# Fitting a minibinder to a bacterial GrpB family protein

This site on a bacterial GrpB family protein poses a problem of mixed chemistry. Arginines, lysines and acidic residues lie among tyrosines, histidines and nonpolar side chains. A binder has to cover the greasy surfaces while finding partners for the polar groups it shields from water.

Target sequence: MVEVVSYDAEWPAAFAREVARIAPAFGEGLVAIHHIGSTSVPGLAAKPILDMLPEVTDIAVADAAAERLEVLGYEGLGAYGIPGRRYFRRTVAGRRTHHMHAFATGSDGLKRHLALRDYLRAHPDEAAAYGALKLRLASEVPDMEAFMDGKDAFVTALEARALAWLG

The binder has 67 residues and meets the target with two helices and its C-terminal end.

Starting sequence: QIDEKDNENNWLDYRISEAKKRLDKLLKRAKAKRKTGDDDDDDDEAVVRMKKRLQRLYRRQDKGLTF

None of these binders has been made or assayed, so all structures and binding effects are predictions. Each variant is built on the best design so far and compared with it, and every replacement is in the binder.

## Around the target's Tyr80 and the neighboring strands

Is the Tyr58→His variant a poorer binder than the starting design? Yes, it is predicted to be far poorer. Tyr58, in the binder's second helix, rests against target Tyr80 and Gly81. A smaller, more polar ring may cover that loop less well, but the variant has no reliable modelled pose in which to check this. Tyrosine stays.

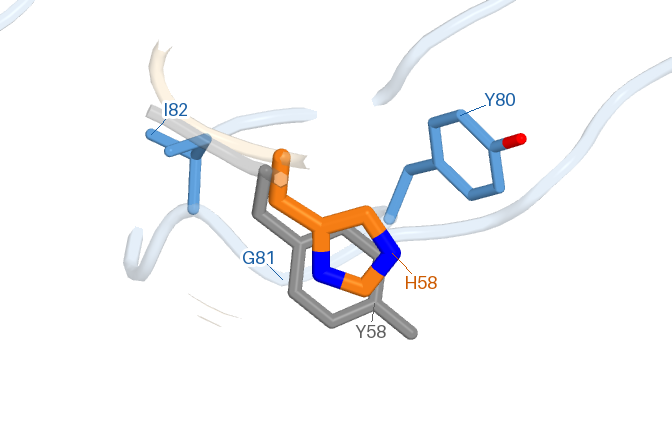
Tyr58→His overlaid on the earlier pose, with the old side chain gray, the new one orange, and target Tyr80, Gly81 and Ile82 blue. Here and below, any dashes link polar atoms that lie close in one sampled model; only those that persist from model to model count as bonds in the text.

For Gln61→His, in which direction does binding move, if at all? Upward: predicted binding improves. Gln61, in the second helix, touches target Tyr80 and hydrogen-bonds to Arg85 and Tyr87. Histidine keeps all of this and also lies against Tyr87, so a flat ring that can still hydrogen-bond seems to suit these tyrosines. Elsewhere, binder Asp62 gains a salt bridge to target Arg112, while binder Gly64 loses a backbone hydrogen bond to target Lys47. His61 is carried forward.

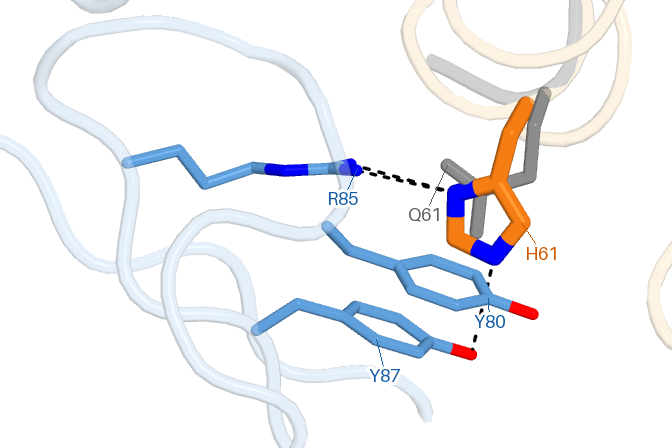
Gln61→His beside target Tyr80, Arg85 and Tyr87.

Does Glu8→Asp + Asn9→Tyr improve or worsen binding? It worsens predicted binding. In the first helix, the shorter Asp8 loses glutamate's salt bridge to target Lys47, while Tyr9 spreads over target Lys47, Ile49 and Arg96. Binder Asn10 and Asp13 both lose their polar links to that arginine. The added packing apparently fails to repay these losses, though neither replacement can be blamed alone. Both are dropped.

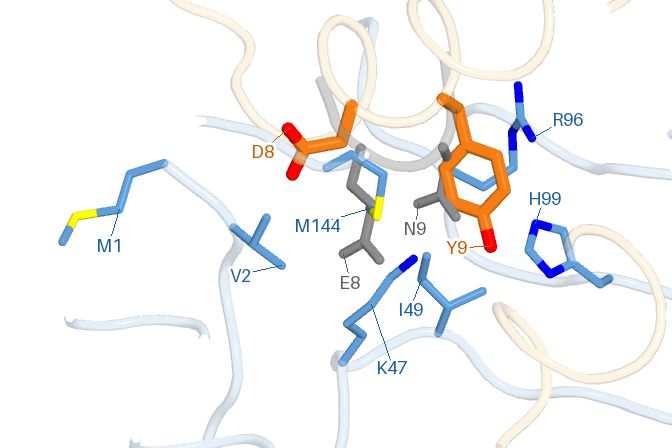
Glu8→Asp + Asn9→Tyr near target Val2, Lys47, Ile49, Arg96 and Met144.

Is Asp13→Tyr tolerated without loss of affinity? No, computed affinity falls sharply. From the first helix, Asp13 forms salt bridges with target Arg89 and Arg96 and a hydrogen bond with Tyr80. The variant cannot be placed with confidence, but a bulky neutral ring is probably a poor substitute for a carboxylate beside these arginines. Aspartate stays.

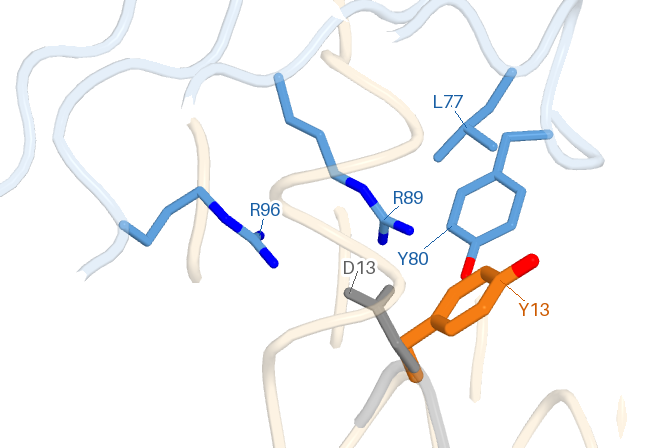
Asp13→Tyr overlaid on the earlier pose, near target Tyr80, Arg89 and Arg96.

True or false: Asp13→Val + His61→Glu would favor binding. False; it is predicted to disfavor binding heavily, and neither is kept. Valine cannot reproduce the salt bridges to target Arg89 and Arg96, and glutamate lacks the ring that meets target Tyr80 and Tyr87. Either loss could matter, and no dependable pose emerges.

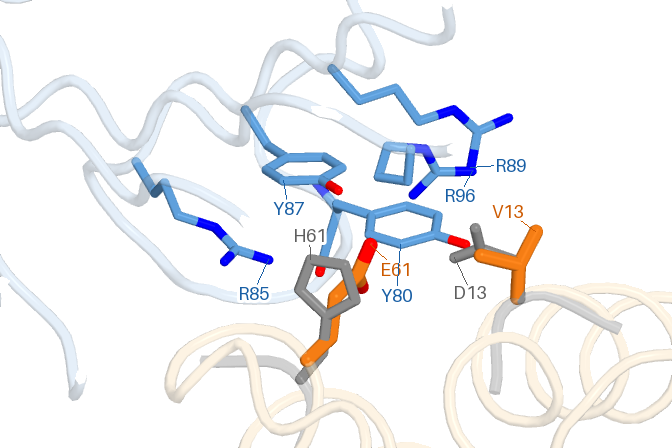
Asp13→Val + His61→Glu overlaid on the earlier pose, with target Tyr80, Arg85, Tyr87, Arg89 and Arg96.

## The binder's chain ends and adjoining helices

Weaker or stronger: the binder with Leu65→Met? Neither, by prediction. Near the end of the second helix, Leu65 touches target His99 and hydrogen-bonds through its backbone to Lys47. Methionine keeps the backbone bond and loses the His99 contact, which suggests that this packing contributes little. Leucine remains.

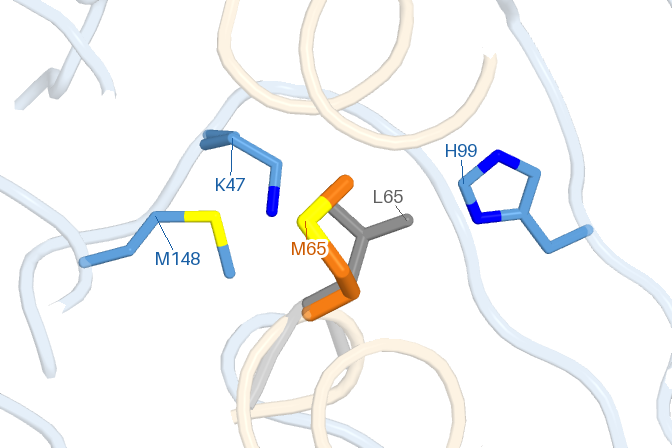
Leu65→Met among target Lys47, His99 and Met148.

Is the Asp62→His variant a poorer binder than the best design so far? Yes, a much poorer one is predicted. Asp62, in the second helix, pairs with target Arg85 and Arg112, hydrogen-bonds to His113 and touches Ile82. A larger, mostly neutral histidine would presumably give up the charge pairing, although its own contacts cannot be assigned reliably. Aspartate is retained.

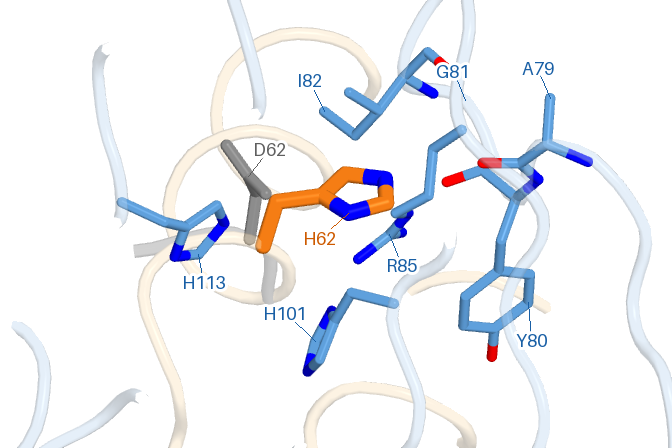
Asp62→His overlaid on the earlier pose, near target Ile82, Arg85, His101 and His113.

Which way, if either, does Gln1→Ser shift binding? There is no clear shift in predicted binding. Neither side chain makes lasting contact with the target from the binder's N-terminal loop. Other contacts trade off, with binder Glu8 gaining a salt bridge to target Lys151 and binder Asn9 and Asn10 letting go of target Arg96. Glutamine stays.

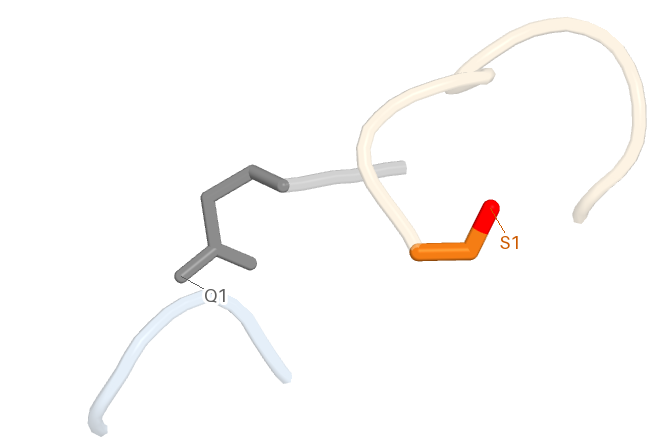
Gln1→Ser with the old binder overlaid on the new pose and no target residue close enough to draw.

Can you tell whether Trp11→Arg + His61→Leu improves or worsens binding? It greatly worsens modelled binding, and both are discarded. Trp11, in the first helix, lies against target Met144 and Glu145, and arginine lacks its broad aromatic face. Leucine cannot make the hydrogen bonds that His61 offers target Arg85 and Tyr87. Both explanations are plausible, but the replacements come together and yield no trustworthy pose.

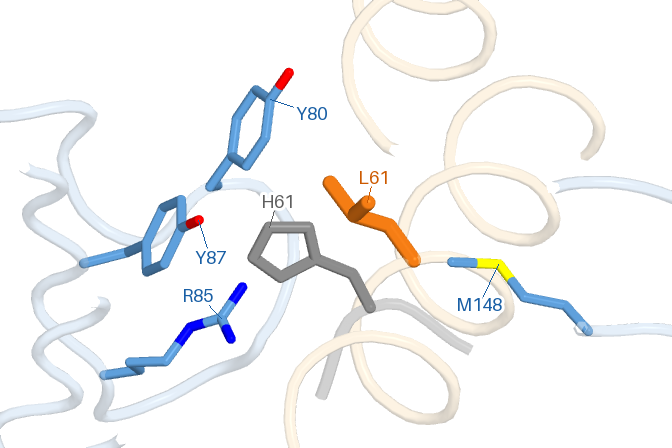
The His61→Leu replacement with target Tyr80, Arg85, Tyr87 and Met148.

Is Gly64→Leu + Phe67→Trp tolerated without loss of affinity? Yes, and predicted affinity even improves. Leu64, in the second helix, keeps glycine's backbone hydrogen bond to target Lys151 and adds a side chain against Met148, Asp152 and Val155.

At the binder's C-terminus, Trp67 preserves phenylalanine's packing against target Gly37, Leu116, Arg117 and Leu120. It also reaches target Ile36, Ser38, Val41 and His113, and hydrogen-bonds to that histidine. Fuller coverage probably explains the gain, though the share of each replacement is unknown. Both are carried forward.

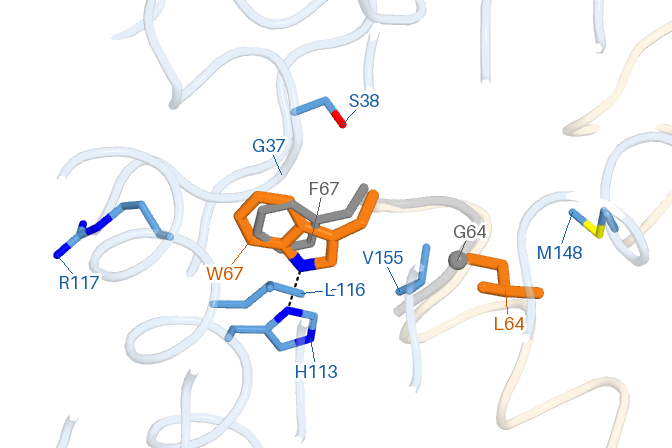
Gly64→Leu + Phe67→Trp with target Gly37, Ser38, His113, Leu116, Arg117, Met148 and Val155.

True or false: Ile2→Leu would favor binding. False; binding is expected to be about the same. These nonpolar isomers sit in the N-terminal loop, where neither steadily touches the target. A hydrogen bond appears between binder Asn9 and target His99 without evident benefit, and isoleucine remains.

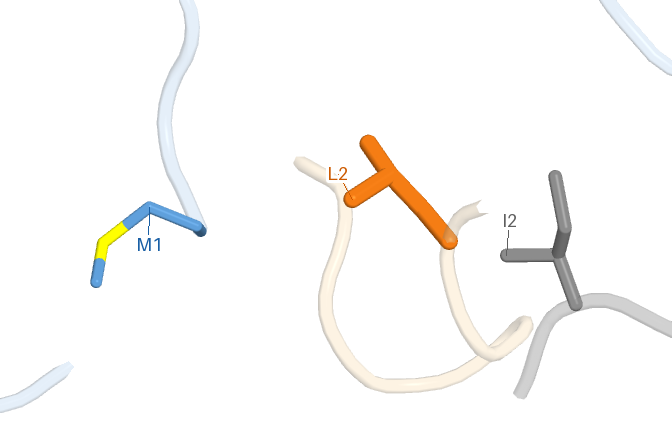
Ile2→Leu near target Met1, with the old binder overlaid on the new pose.

## The target-facing sides of both helices

Weaker or stronger: the binder with Asn9→Tyr + Lys63→Pro? Far weaker, in the prediction. Tyr9 settles against target Ile49, Arg96 and His99, which asparagine only grazes. Pro63, however, loses lysine's salt bridge to target Glu159, its hydrogen bond to Thr156 and most of its contact with Val155. Proline also lacks the backbone NH used in helical hydrogen bonding and may distort the second helix. Tyr9 is not cleared, since it appears in an earlier losing pair too. Neither is kept.

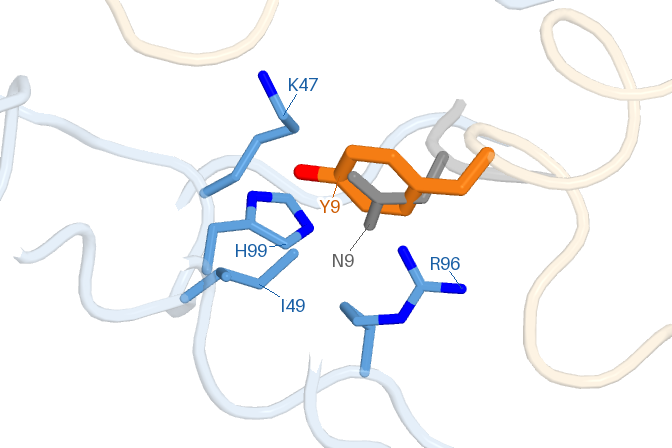
The Asn9→Tyr replacement beside target Lys47, Ile49, Arg96 and His99.

Is the Asp13→Glu variant a poorer binder than the best design so far? No, it is computed to be roughly equivalent. Glutamate keeps the salt bridges to target Arg89 and Arg96, moves its hydrogen bond from Tyr80 to Tyr87, and touches both rings. Set beside the tyrosine and valine variants, this suggests that charge matters more here than exact length. Asp13 stays.

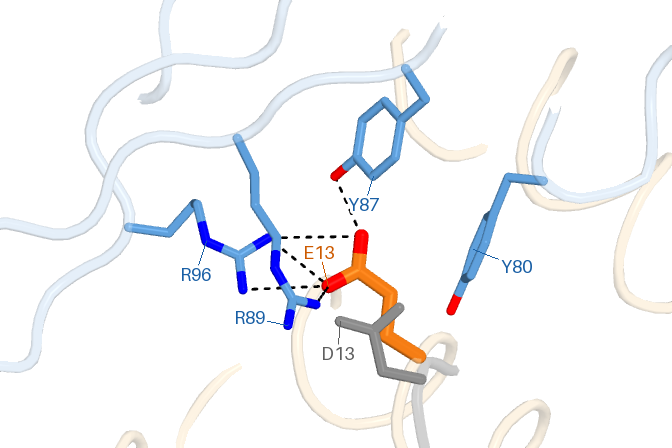
Asp13→Glu among target Tyr80, Tyr87, Arg89 and Arg96.

For Asp6→Glu + Tyr58→Leu, what is the direction of any change? Steeply downward: predicted binding deteriorates. Binder Asp6, in a loop, only brushes target Met1 and Met144, and Glu6 finds no steady partner. Leu58 still meets target Gly81 but loses Tyr80, and binder His61 loses its hydrogen bond to target Arg85. Given the Tyr58→His result, position 58 is the likelier cause, though this pair does not isolate it. Both are dropped.

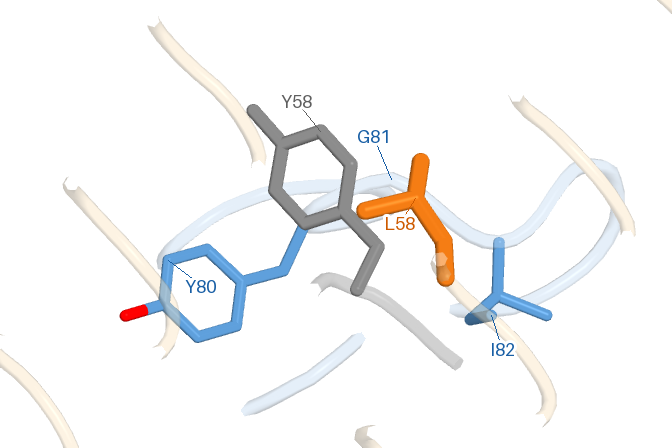
The Tyr58→Leu replacement beside target Tyr80, Gly81 and Ile82.

Does Glu8→His improve or worsen binding? Neither; the prediction looks neutral. Glu8 forms salt bridges with target Lys47 and Lys151 and touches Met144, Phe147 and Met148. Histidine gives up the bridges and rests on target Met1, Val2 and Met144. These contacts may compensate, along with hydrogen bonds regained from binder Asn10 and His61 to target Arg96 and Tyr87, respectively. Glu8 remains.

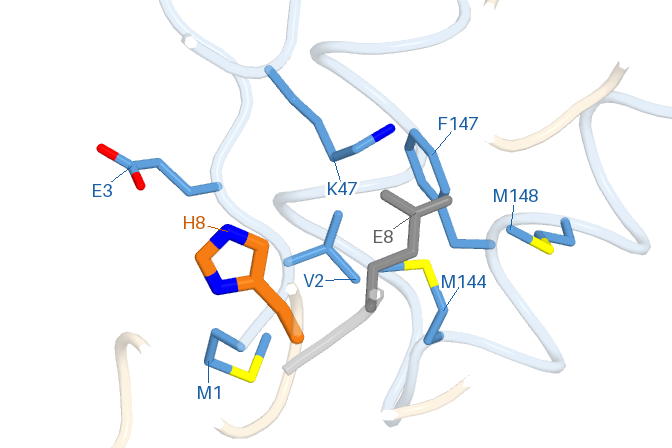
Glu8→His near target Met1, Val2, Lys47, Met144, Phe147 and Met148.

Is Leu12→Phe + Arg59→Pro tolerated without loss of affinity? No, predicted affinity drops. Phe12, in the first helix, touches target Met148 as leucine does, and Pro59 makes more contact with target Ile82 than arginine does. These contacts do not explain the loss. Proline may strain the second helix, where His61 loses its hydrogen bond to target Arg85, but phenylalanine could also contribute. Neither is retained.

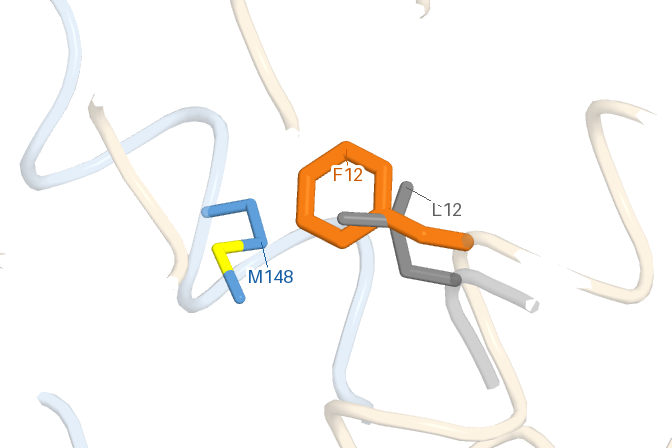
The Leu12→Phe replacement beside target Met148.

True or false: relative to the best design so far, Asn9→Glu would favor binding. True, according to the prediction. Asn9 only skims the target, whereas Glu9 reaches from the first helix to form salt bridges with target Arg89 and Arg96 and a hydrogen bond with His99. Another carboxylate at this basic patch seems to outweigh the loss of the hydrogen bond between binder His61 and target Arg85. Glu9 is kept.

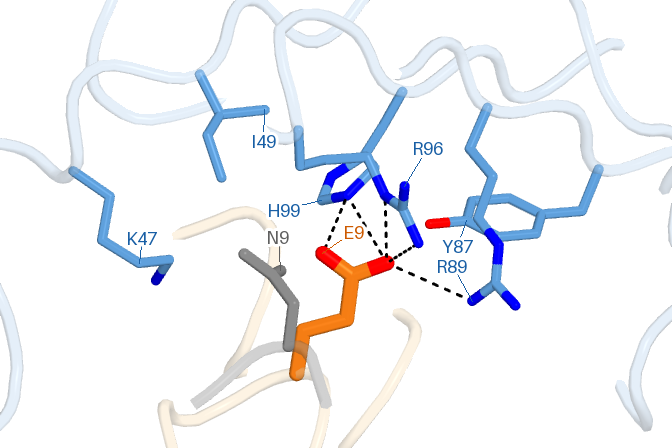
Asn9→Glu with target Lys47, Ile49, Tyr87, Arg89, Arg96 and His99.

## The whole interface

The best design overall carries Asn9→Glu + Gln61→His + Gly64→Leu + Phe67→Trp. It is predicted to bind far better than the start, with a confidently modelled interface.

Final sequence: QIDEKDNEENWLDYRISEAKKRLDKLLKRAKAKRKTGDDDDDDDEAVVRMKKRLQRLYRRHDKLLTW

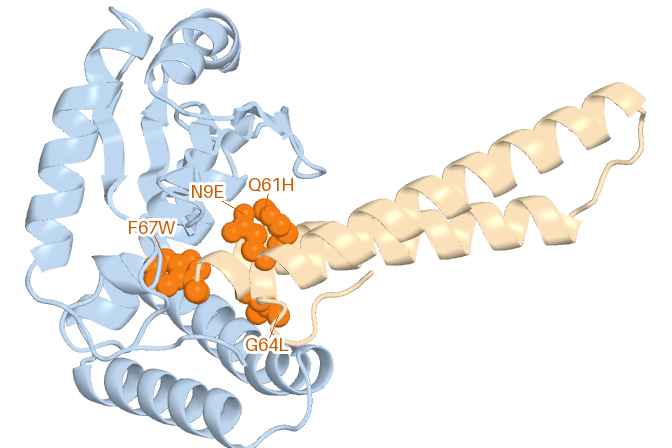
The final complex, with the target pale blue, the binder pale orange and the side chains that differ from the start as orange spheres.

The predictions favor acidic side chains facing the target's arginines: binder positions 9 and 13 at the Arg89 and Arg96 patch, and position 62 at Arg85. Either acid serves at 13. They also favor rings against target Tyr80, with tyrosine at binder position 58 and histidine at 61.

At the binder's C-terminal end, they favor leucine at 64 together with tryptophan at 67, covering the target surfaces around Met148 and Leu116. The backbone of this end also hydrogen-bonds to target Ser38, Lys47, Tyr130, Lys134 and Lys151. Binder Trp11 and Lys63 look worth keeping, though the evidence comes only from paired replacements. Positions 1, 2, 8 and 65 each accept an alternative with little predicted effect.

The predictions argue against removing the charge at 13 or 62 and against shrinking Tyr58. Less certainly, because these changes never appear alone, they also discourage tyrosine at 9, glutamate or leucine at 61, and proline within the second helix.